# Reading a nanobody interface on a putative transcriptional regulator, substitution by substitution

The target is a putative transcriptional regulator from Desulfovibrionaceae, and the stretch shown may be only one domain of it. The binder is a nanobody, numbered sequentially along its chain. Structures and outcomes alike are computed by a model, not measured, so whether any of these designs really binds is unknown.

Target sequence: MQSSIPTNLTHLSRQERLRIWMQRKGITFTALARELDVTPNAVSKLCHQSTMPTRRHAALLGLGVPVELLPTPCDLKTGPKPRVQQSQPE

Starting nanobody: QVQLVESGGGLVQPGGSLRLSCAASRSLSRVIRMGWYRQAPGKERESVASHITLLGSEYADSVKGRFTISRDNAKNTVYLQMNSLKPEDTAVYYCTTLRADEVEPSWGQGTQVTVSS

Folding the sequences together gives this model.
Amino acid sequence: MQSSIPTNLTHLSRQERLRIWMQRKGITFTALARELDVTPNAVSKLCHQSTMPTRRHAALLGLGVPVELLPTPCDLKTGPKPRVQQSQPE
Amino acid sequence: QVQLVESGGGLVQPGGSLRLSCAASRSLSRVIRMGWYRQAPGKERESVASHITLLGSEYADSVKGRFTISRDNAKNTVYLQMNSLKPEDTAVYYCTTLRADEVEPSWGQGTQVTVSS
Repeated sequence: MQSSIPTNLTHLSRQERLRIWMQRKGITFTALARELDVTPNAVSKLCHQSTMPTRRHAALLGLGVPVELLPTPCDLKTGPKPRVQQSQPE
Repeated sequence: QVQLVESGGGLVQPGGSLRLSCAASRSLSRVIRMGWYRQAPGKERESVASHITLLGSEYADSVKGRFTISRDNAKNTVYLQMNSLKPEDTAVYYCTTLRADEVEPSWGQGTQVTVSS
């Protein structure tokens, strides 16, 4: 049975696999939070969401978290219109 | 943002030792990953040693037991101790660091290591 479309079935979700990986490595959200200079609750929330800011994603990758266990990096603020590049402001 | 300057390379006989140093322009306290890469002529750059703050050190199979990565936070310096050097270790060695607040790692300019009898 494949569970690449995760629900809370007999197969583990991405978040559950992340917690298992962390447990096997002896890494806590507190330790990650210290390295990222945020609270443990903030890191836990970042990792639970479907996306996370690119800077946070890069830092967690740099700390060795497997990419398949992280949310998708995304810096989209909002707004559907394409970015319009204008002359450099002073 | 961080400038890295490698030193300690040179010519050494097989079986010899060298210690490479990598001086950083900023404190190493926010560095979450550091490493050494090397590039021999005509080859791709390859990871030699890396250290991730929460996971420890990893080494390429070809250097395990012979090379050791370390750092001295008081001196803002990353080291690569290279023992039992072989001709196949001849390469330019590059230091790299990644800080928690950076998206891309910083790289040094490299230092030449030549192992030849």

In the modelled complex, the starting design sits mainly against helical residues of the target, with CDR1 and CDR2 doing most of the work. In CDR1, the side chains of Arg30 and Arg33 hydrogen-bond to the target's backbone at Glu35 and Gly62, while Ile32 rests against target Ala59, Gly62 and Leu63. In CDR2, Leu54 has the widest reach, meeting target Ile27, Ala31, Leu32, Glu35 and Leu63. Its neighbor Leu55 covers Lys25, Ile27 and Gly64, Ile52 touches Leu63, and Thr53 lies against Glu35. CDR3 contributes less, chiefly Val103 against target Arg55.

Each design below carries substitutions made in the best design so far.

## Arg33Phe/Ile52Pro

Swapped into the starting design, the Arg33Phe/Ile52Pro change is predicted to impair binding severely, so the start remains the best design so far. Arg33, in CDR1, hydrogen-bonds through its side chain to the backbone of target Gly62 and lies against that residue; Ile52, in CDR2, covers target Leu63. With both replaced, the model cannot place the binder reliably. Phe33 has no side-chain group to make the hydrogen bond, which may be part of the loss, but the two effects cannot be separated.

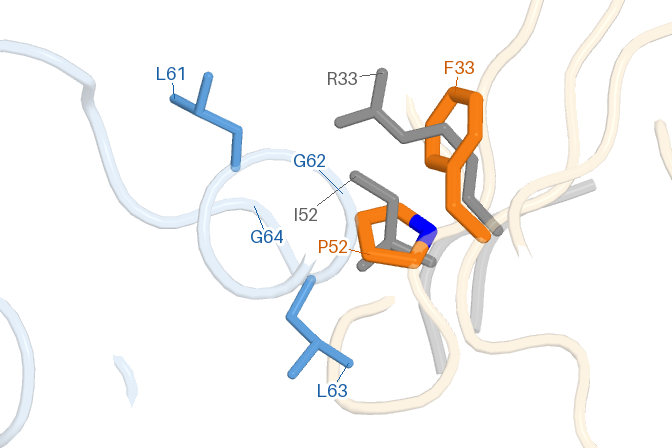
Close-up of Arg33Phe and Ile52Pro (old side chains gray, new ones orange) beside target residues Leu61, Gly62, Leu63 and Gly64 (blue). Dashes in these pictures mark polar contacts in a single prediction; only those that persist from model to model count as bonds in the text.

## Leu54Phe/Val103Tyr

With Leu54Phe/Val103Tyr, the design is predicted to underperform the best design so far by a wide margin, and it is set aside. Leu54 in CDR2 sits among target Ile27, Ala31, Leu32, Glu35 and Leu63, and Val103 in CDR3 leans on Arg55. Neither replacement gets a trustworthy position in the model. Phenylalanine is still nonpolar but bulkier and flatter than leucine, so it may not fit the same space.

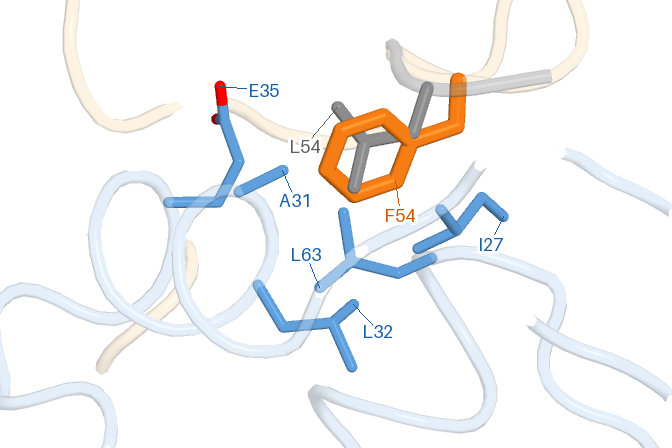
Close-up of Leu54Phe with target residues Ile27, Ala31, Leu32, Glu35 and Leu63.

## Arg30Gln/Leu98Phe

For Arg30Gln/Leu98Phe, the predicted call is a large reduction in binding, and the starting design stays in front. Arg30, in CDR1, reaches the backbone of target Glu35 with a side-chain hydrogen bond. Leu98, in CDR3, only grazes Ala58 and Gly62. The modelled complex is no longer well defined. Glutamine is shorter than arginine and uncharged, so it may hold Glu35 less well, though the change at 98 could equally contribute.

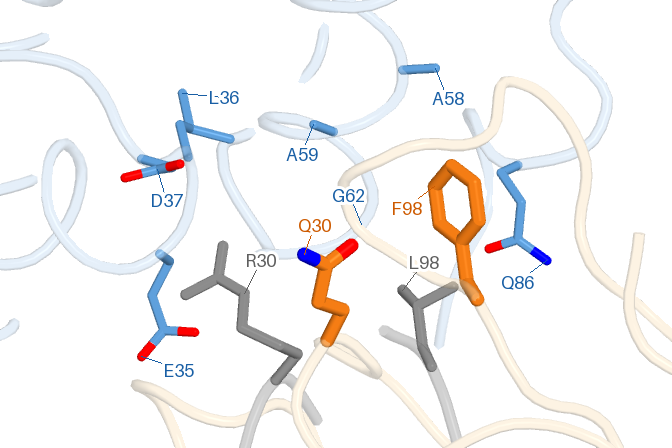
Close-up of Arg30Gln and Leu98Phe with target residues including Glu35, Leu36, Ala58, Ala59 and Gly62.

## Met34Tyr/Thr53Val

According to the structural model, Met34Tyr/Thr53Val increases binding to the target, a plain gain, and this becomes the best design so far. Residue 34, in CDR1, has no lasting contact with the target before or after. Residue 53, in CDR2, lies against target Glu35 as threonine and still does as valine. The contacts therefore don't explain the improvement, and neither substitution can be credited alone. Both Tyr34 and Val53 are carried forward.

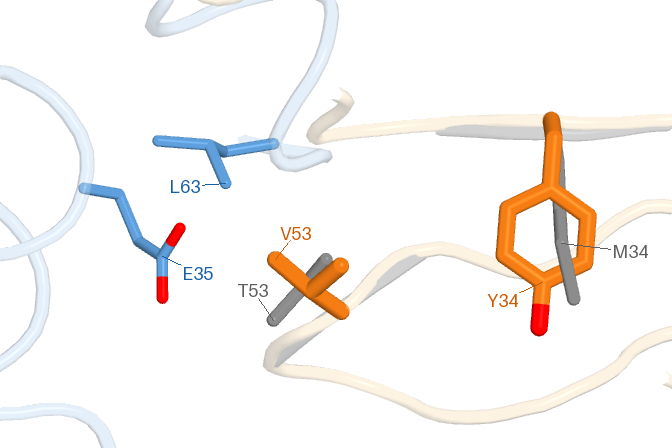
Close-up of Met34Tyr and Thr53Val with target residues Glu35 and Leu63.

## Leu55Phe/Leu98Phe

Leu55Phe/Leu98Phe seems to diminish predicted affinity, and by a lot; the design with Tyr34 and Val53 stays the best so far. Leu55, in CDR2, covers target Lys25, Ile27 and Gly64, while Leu98 has only its light touch on Ala58 and Gly62. Once both are phenylalanine, the model loses a dependable arrangement. The larger ring at 55 may crowd a site that leucine fills, but this pair alone cannot show which position matters.

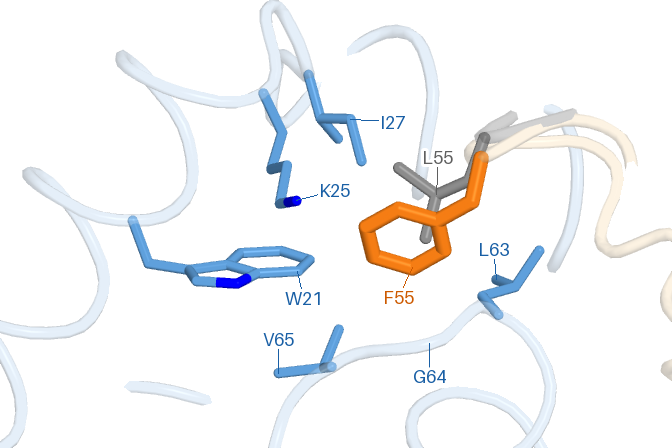
Close-up of Leu55Phe, laid onto the earlier design's pose, with target residues Trp21, Lys25, Ile27, Leu63, Gly64 and Val65.

## Ile32Tyr/Leu55Phe

Swapped into the best design so far, the Ile32Tyr/Leu55Phe change is predicted to impair binding strongly, and it is not kept. Ile32, in CDR1, rests on target Ala59, Gly62 and Leu63; Leu55 again covers Lys25, Ile27 and Gly64. Neither new side chain can be placed with confidence. Both substitutions bring in bulkier aromatic groups, and excess size at one or both positions is a reasonable suspicion.

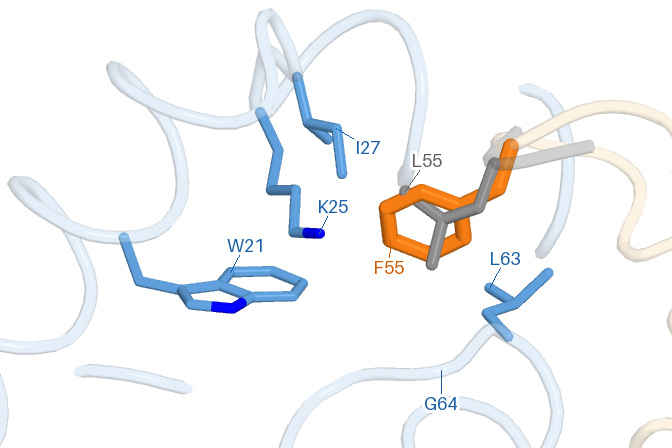
Close-up of Leu55Phe with target residues Trp21, Lys25, Ile27, Leu63 and Gly64.

## Arg33Asn/Leu55Phe

Carrying Arg33Asn/Leu55Phe, the binder is predicted to fall far short of the best design so far, which stands unchanged. Arg33 supplies the hydrogen bond to the backbone of target Gly62, and Leu55 its nonpolar cover over Ile27 and neighboring residues. The model offers no settled interface for the pair. Asparagine can still hydrogen-bond, so the bulk of Phe55 is the likelier problem, though that remains an inference.

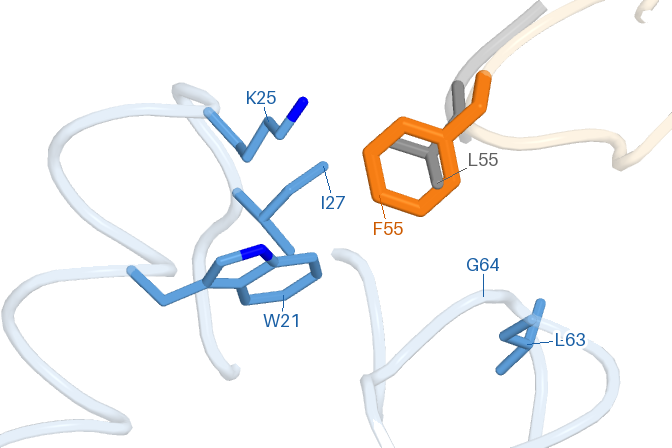
Close-up of Leu55Phe from this design, with target residues Trp21, Lys25, Ile27, Leu63 and Gly64.

## Leu54Tyr/Val103Ile

For Leu54Tyr/Val103Ile, the predicted call is again much weaker binding, and nothing is carried forward. Leu54 lies among target Ile27, Ala31, Leu32, Glu35 and Leu63; Val103 touches Arg55. Afterwards, no reliable contacts can be read at either position. Tyrosine brings both extra size and a polar hydroxyl into a largely nonpolar patch, which may be poorly tolerated. Isoleucine at 103 is a milder change, but its share is unknown.

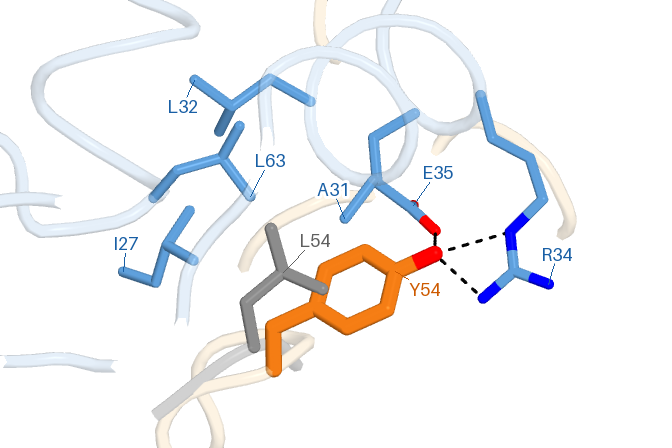
Close-up of Leu54Tyr with target residues Ile27, Ala31, Leu32, Arg34, Glu35 and Leu63.

## Leu98Glu/Asp101Tyr

According to the structural model, Leu98Glu/Asp101Tyr decreases binding to the target greatly, so the best design so far is retained. This time the interface is clearly modelled. Tyr101, in CDR3, gains hydrogen bonds to the backbone of target Leu36 and to Arg56, and lies against Leu36, Arg55, Arg56 and Ala59, where Asp101 only brushed Arg55. Glu98 merely skims Gly62. Elsewhere, Leu55 picks up Trp21, but Arg30 loses its hydrogen bond to Glu35, Ile32 leaves Ala59 and Val103 leaves Arg55. Those losses may outweigh the new contacts.

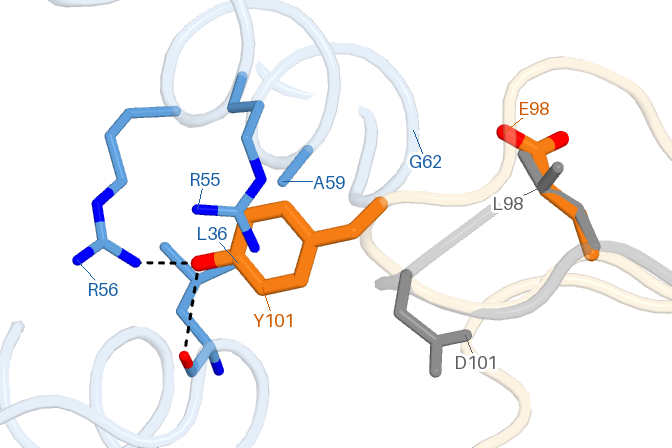
Close-up of Leu98Glu and Asp101Tyr, with the old binder laid onto the new pose, and target residues Leu36, Arg55, Arg56, Ala59 and Gly62.

## Arg33Asn/Ile52Tyr

Arg33Asn/Ile52Tyr seems to enhance predicted affinity, a plain step up, and it becomes the best design so far. Asn33 keeps the side-chain hydrogen bond to the backbone of target Gly62 but gives up arginine's packing there. Tyr52 extends the old contact with Leu63 to Gly62 and Gly64, and Leu55 now also meets Trp21. The broader aromatic surface of Tyr52 is a plausible source of the gain, though the two substitutions arrive together. Both are carried forward.

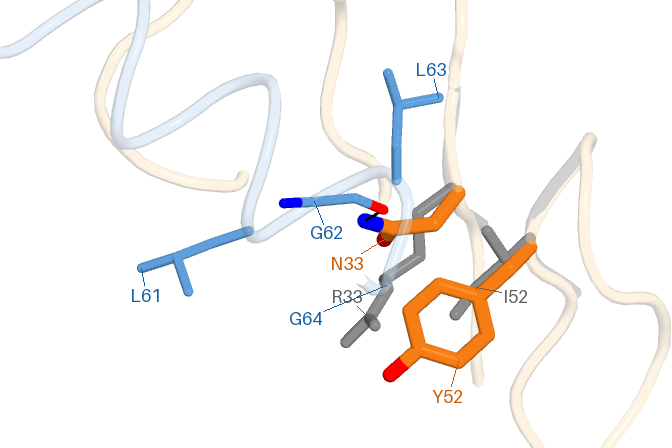
Close-up of Arg33Asn and Ile52Tyr with target residues Leu61, Gly62, Leu63 and Gly64.

## Ile32Leu/Val53Leu

Swapped into the best design so far, the Ile32Leu/Val53Leu change is predicted to impair binding heavily, and it is dropped. Yet the contacts look intact: Leu32 still meets target Ala59, Gly62 and Leu63, and Leu53 keeps Glu35 while adding Leu63. Nothing in them accounts for the fall. It is a useful caution that a similar contact list does not guarantee a similar prediction.

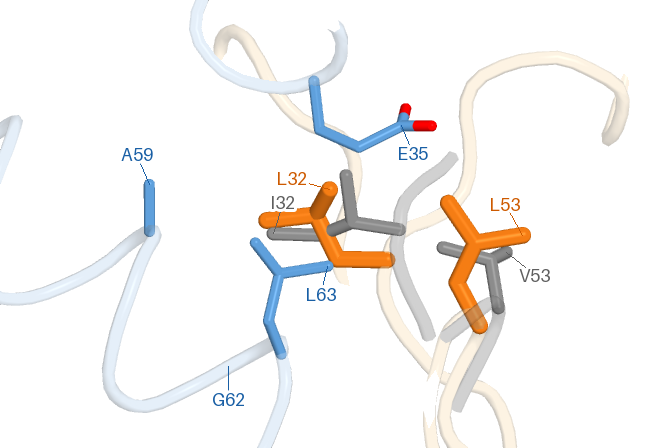
Close-up of Ile32Leu and Val53Leu with target residues Glu35, Ala59, Gly62 and Leu63.

## Leu54Val/Ala100Met

With Leu54Val/Ala100Met, the design is predicted to do much worse than the best design so far, which holds its place. Leu54 spans target Ile27, Ala31, Leu32, Glu35 and Leu63, whereas Ala100, in CDR3, lightly touches Glu35 and Ala59. The binder's placement becomes uncertain. Valine is shorter than leucine and probably fills the site at 54 less fully, but the larger methionine at 100 may also disturb the fit.

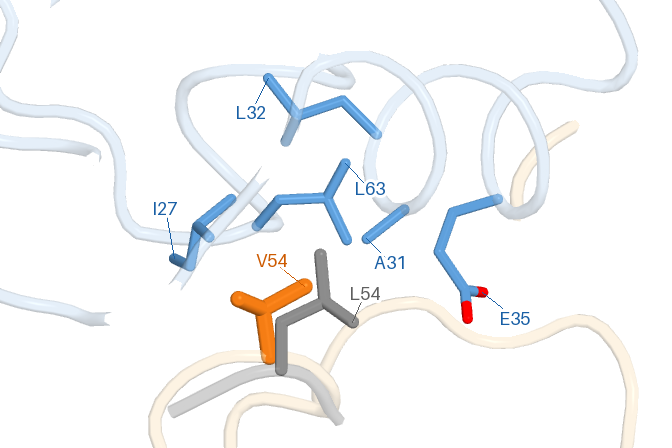
Close-up of Leu54Val, laid onto the earlier design's pose, with target residues Ile27, Ala31, Leu32, Glu35 and Leu63.

## Tyr52Trp/Leu54His

For Tyr52Trp/Leu54His, the predicted call is a steep drop in binding, and the substitutions are discarded. Tyr52 covers target Gly62, Leu63 and Gly64, next to the patch that Leu54 occupies. Neither replacement has a believable modelled position. Histidine is more polar than leucine and so a poorer match for Ile27, Ala31 and Leu32; what tryptophan does at 52 cannot be judged from this pair.

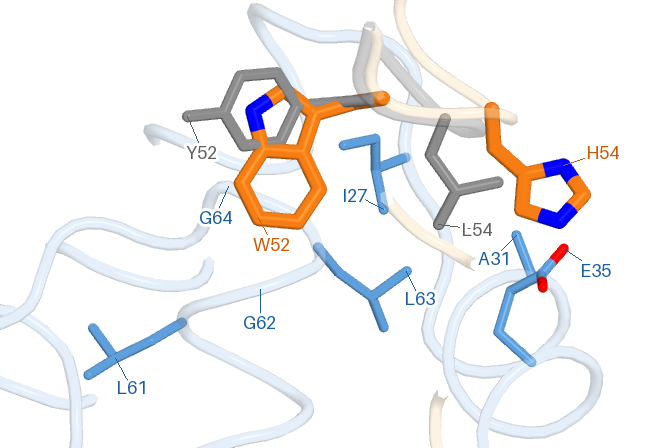
Close-up of Tyr52Trp and Leu54His, laid onto the earlier design's pose, with target residues including Ile27, Ala31, Glu35, Gly62, Leu63 and Gly64.

## Ile32Asn/Leu55Arg

According to the structural model, Ile32Asn/Leu55Arg decreases binding to the target by a large amount, leaving the best design so far as it was. Ile32 rests on target Ala59, Gly62 and Leu63, and Leu55 on Trp21, Lys25, Ile27 and Gly64. Both nonpolar contacts give way to polar groups, with no dependable pose to show for it. Arg55 would also bring a positive charge near the target's Lys25, a likely source of repulsion.

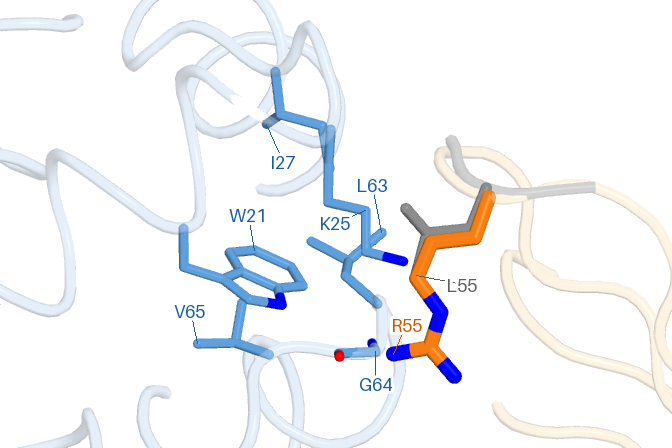
Close-up of Leu55Arg, laid onto the earlier design's pose, with target residues Trp21, Lys25, Ile27, Leu63, Gly64 and Val65.

## Tyr52Asn/Leu54Asn

Tyr52Asn/Leu54Asn seems to diminish predicted affinity sharply, and neither asparagine is kept. The substitutions remove Tyr52's aromatic cover over target Gly62, Leu63 and Gly64 together with Leu54's nonpolar contacts around Ile27, Ala31 and Leu32. The model then fails to settle on an interface. Small polar side chains are a weak substitute for either one, so the combined loss is unsurprising, if impossible to apportion.

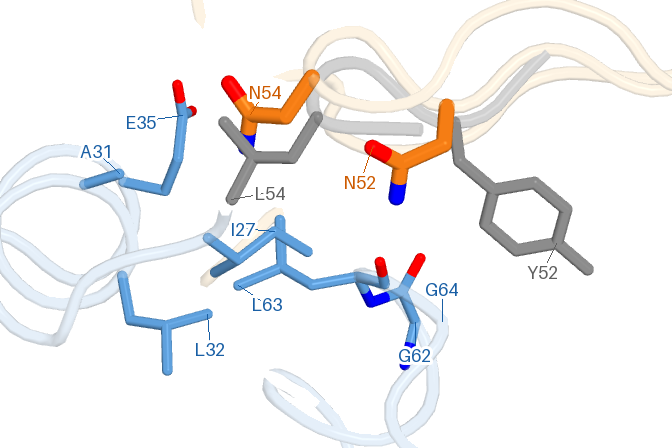
Close-up of Tyr52Asn and Leu54Asn, laid onto the earlier design's pose, with target residues Ile27, Ala31, Leu32, Glu35, Gly62, Leu63 and Gly64.

## Tyr52Met/Leu54Lys

Swapped into the best design so far, the Tyr52Met/Leu54Lys change is predicted to impair binding badly, and the earlier design continues. Met52 replaces the ring over target Gly62, Leu63 and Gly64, while Lys54 enters the patch formed by Ile27, Ala31, Leu32, Glu35 and Leu63. No firm contacts remain to be read. Glu35 could in principle attract a lysine, but placing its charge among so many nonpolar neighbors is probably costly.

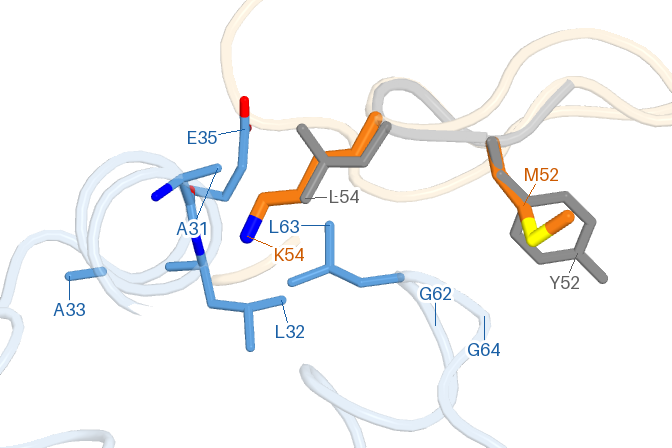
Close-up of Tyr52Met and Leu54Lys, laid onto the earlier design's pose, with target residues including Ala31, Leu32, Glu35, Gly62, Leu63 and Gly64.

## Tyr52Trp/Leu55Glu

Bearing Tyr52Trp/Leu55Glu, the binder is predicted to trail the best design so far by a long way, and it goes no further. Tyr52 covers target Gly62, Leu63 and Gly64; Leu55 meets Trp21, Lys25, Ile27 and Gly64. The modelled pose is too uncertain to interpret. Glu55 could attract Lys25, yet it would also set a charge beside Trp21 and Ile27, which may cost more than it returns.

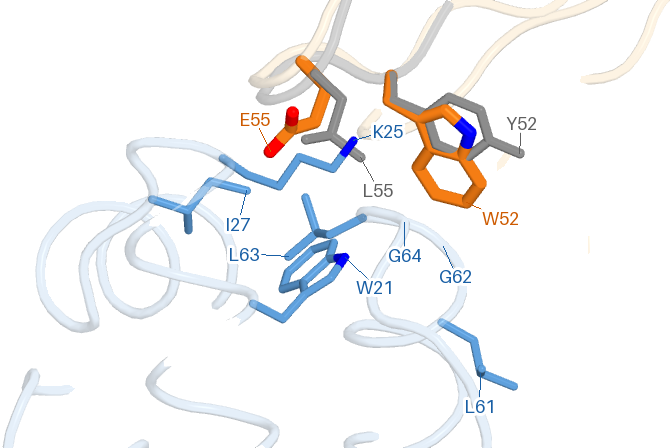
Close-up of Tyr52Trp and Leu55Glu, laid onto the earlier design's pose, with target residues including Trp21, Lys25, Ile27, Gly62, Leu63 and Gly64.

## Ile32Val/Glu102Gln

For Ile32Val/Glu102Gln, the predicted call is little or no effect on binding, and the best design so far is left in place. Val32 keeps target Gly62 and Leu63 but loses Ala59, as expected of a shorter side chain. Gln102, in CDR3, grazes Ala58, where Glu102 had no stable contact, and Tyr52 lets go of Leu63. These small shifts fit a near-neutral result.

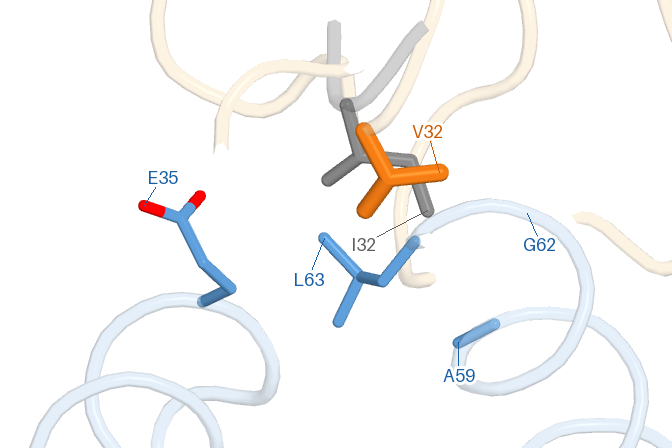
Close-up of Ile32Val with target residues Glu35, Ala59, Gly62 and Leu63.

## Ile32Tyr/Leu98Phe

According to the structural model, Ile32Tyr/Leu98Phe increases binding to the target, a plain gain, and it becomes the best design so far. Tyr32 keeps Ala59, Gly62 and Leu63 and adds target Glu35 and Leu36. Phe98 turns a glancing touch into firm contact with Ala58, Ala59 and Gly62. The extra aromatic surface on these neighboring residues probably helps, though the pair is not separated. Both substitutions are kept.

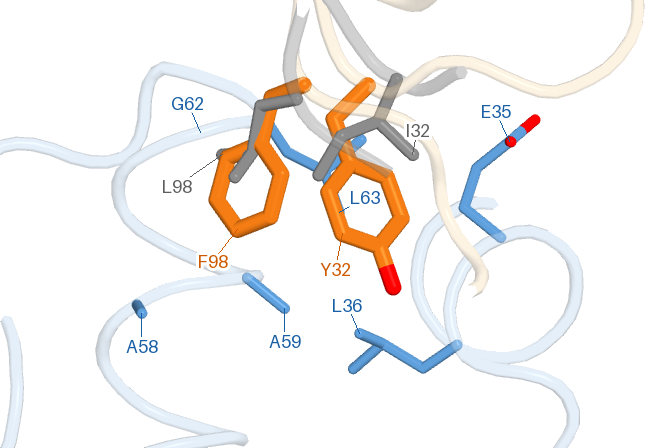
Close-up of Ile32Tyr and Leu98Phe with target residues Glu35, Leu36, Ala58, Ala59, Gly62 and Leu63.

## The design that emerges

The run ends here, with this last design as the overall best. It carries Ile32Tyr, Arg33Asn, Met34Tyr, Ile52Tyr, Thr53Val and Leu98Phe, and is predicted to bind far better than the start, through a confidently modelled interface.

Final nanobody: QVQLVESGGGLVQPGGSLRLSCAASRSLSRVYNYGWYRQAPGKERESVASHYVLLGSEYADSVKGRFTISRDNAKNTVYLQMNSLKPEDTAVYYCTTFRADEVEPSWGQGTQVTVSS

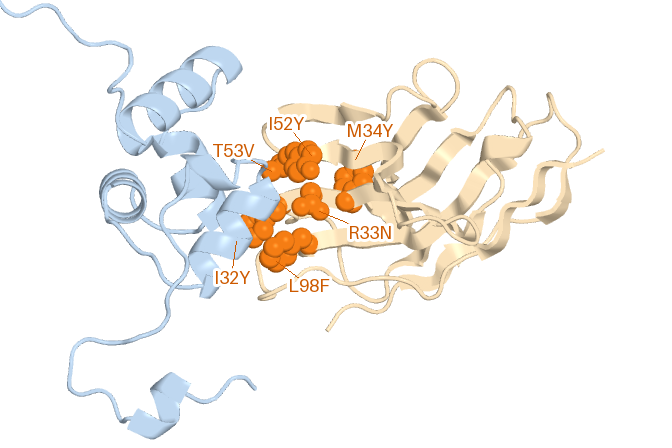
The whole final complex, target pale blue and binder pale orange, with the side chains that differ from the start shown as orange spheres.

## What this target wants from a binder

The predictions favor leucine at binder positions 54 and 55, against the nonpolar patch around target Ile27. At 54, larger, smaller, polar and charged replacements all fare far worse, though always alongside another substitution. The case at 55 is clearer: phenylalanine fails with three different partners, Phe98, Tyr32 and Asn33, each of which later appears in an improved design. Arginine and glutamate fail there too.

Around target Ala58, Ala59, Gly62 and Leu63, they favor aromatic side chains: tyrosine at 32 and 52, phenylalanine at 98. Valine at 32 looks tolerable. Tryptophan at 52 remains unjudged, because it only appears beside changes at 54 or 55.

Position 33 appears to need a side chain that can hydrogen-bond to the backbone of Gly62, and asparagine suffices. Arg30 is best kept for its similar bond at Glu35, although its one replacement was never tested alone. Valine suits 53, while leucine there is doubtful. Changes at 100, 101 and 103 bring no predicted gain, but their own effects stay unresolved.

Above all, avoid putting charge or extra bulk at 54 and 55, and don't take new contacts as proof of improvement: Tyr101 gains several, and its design is still predicted to bind far less well.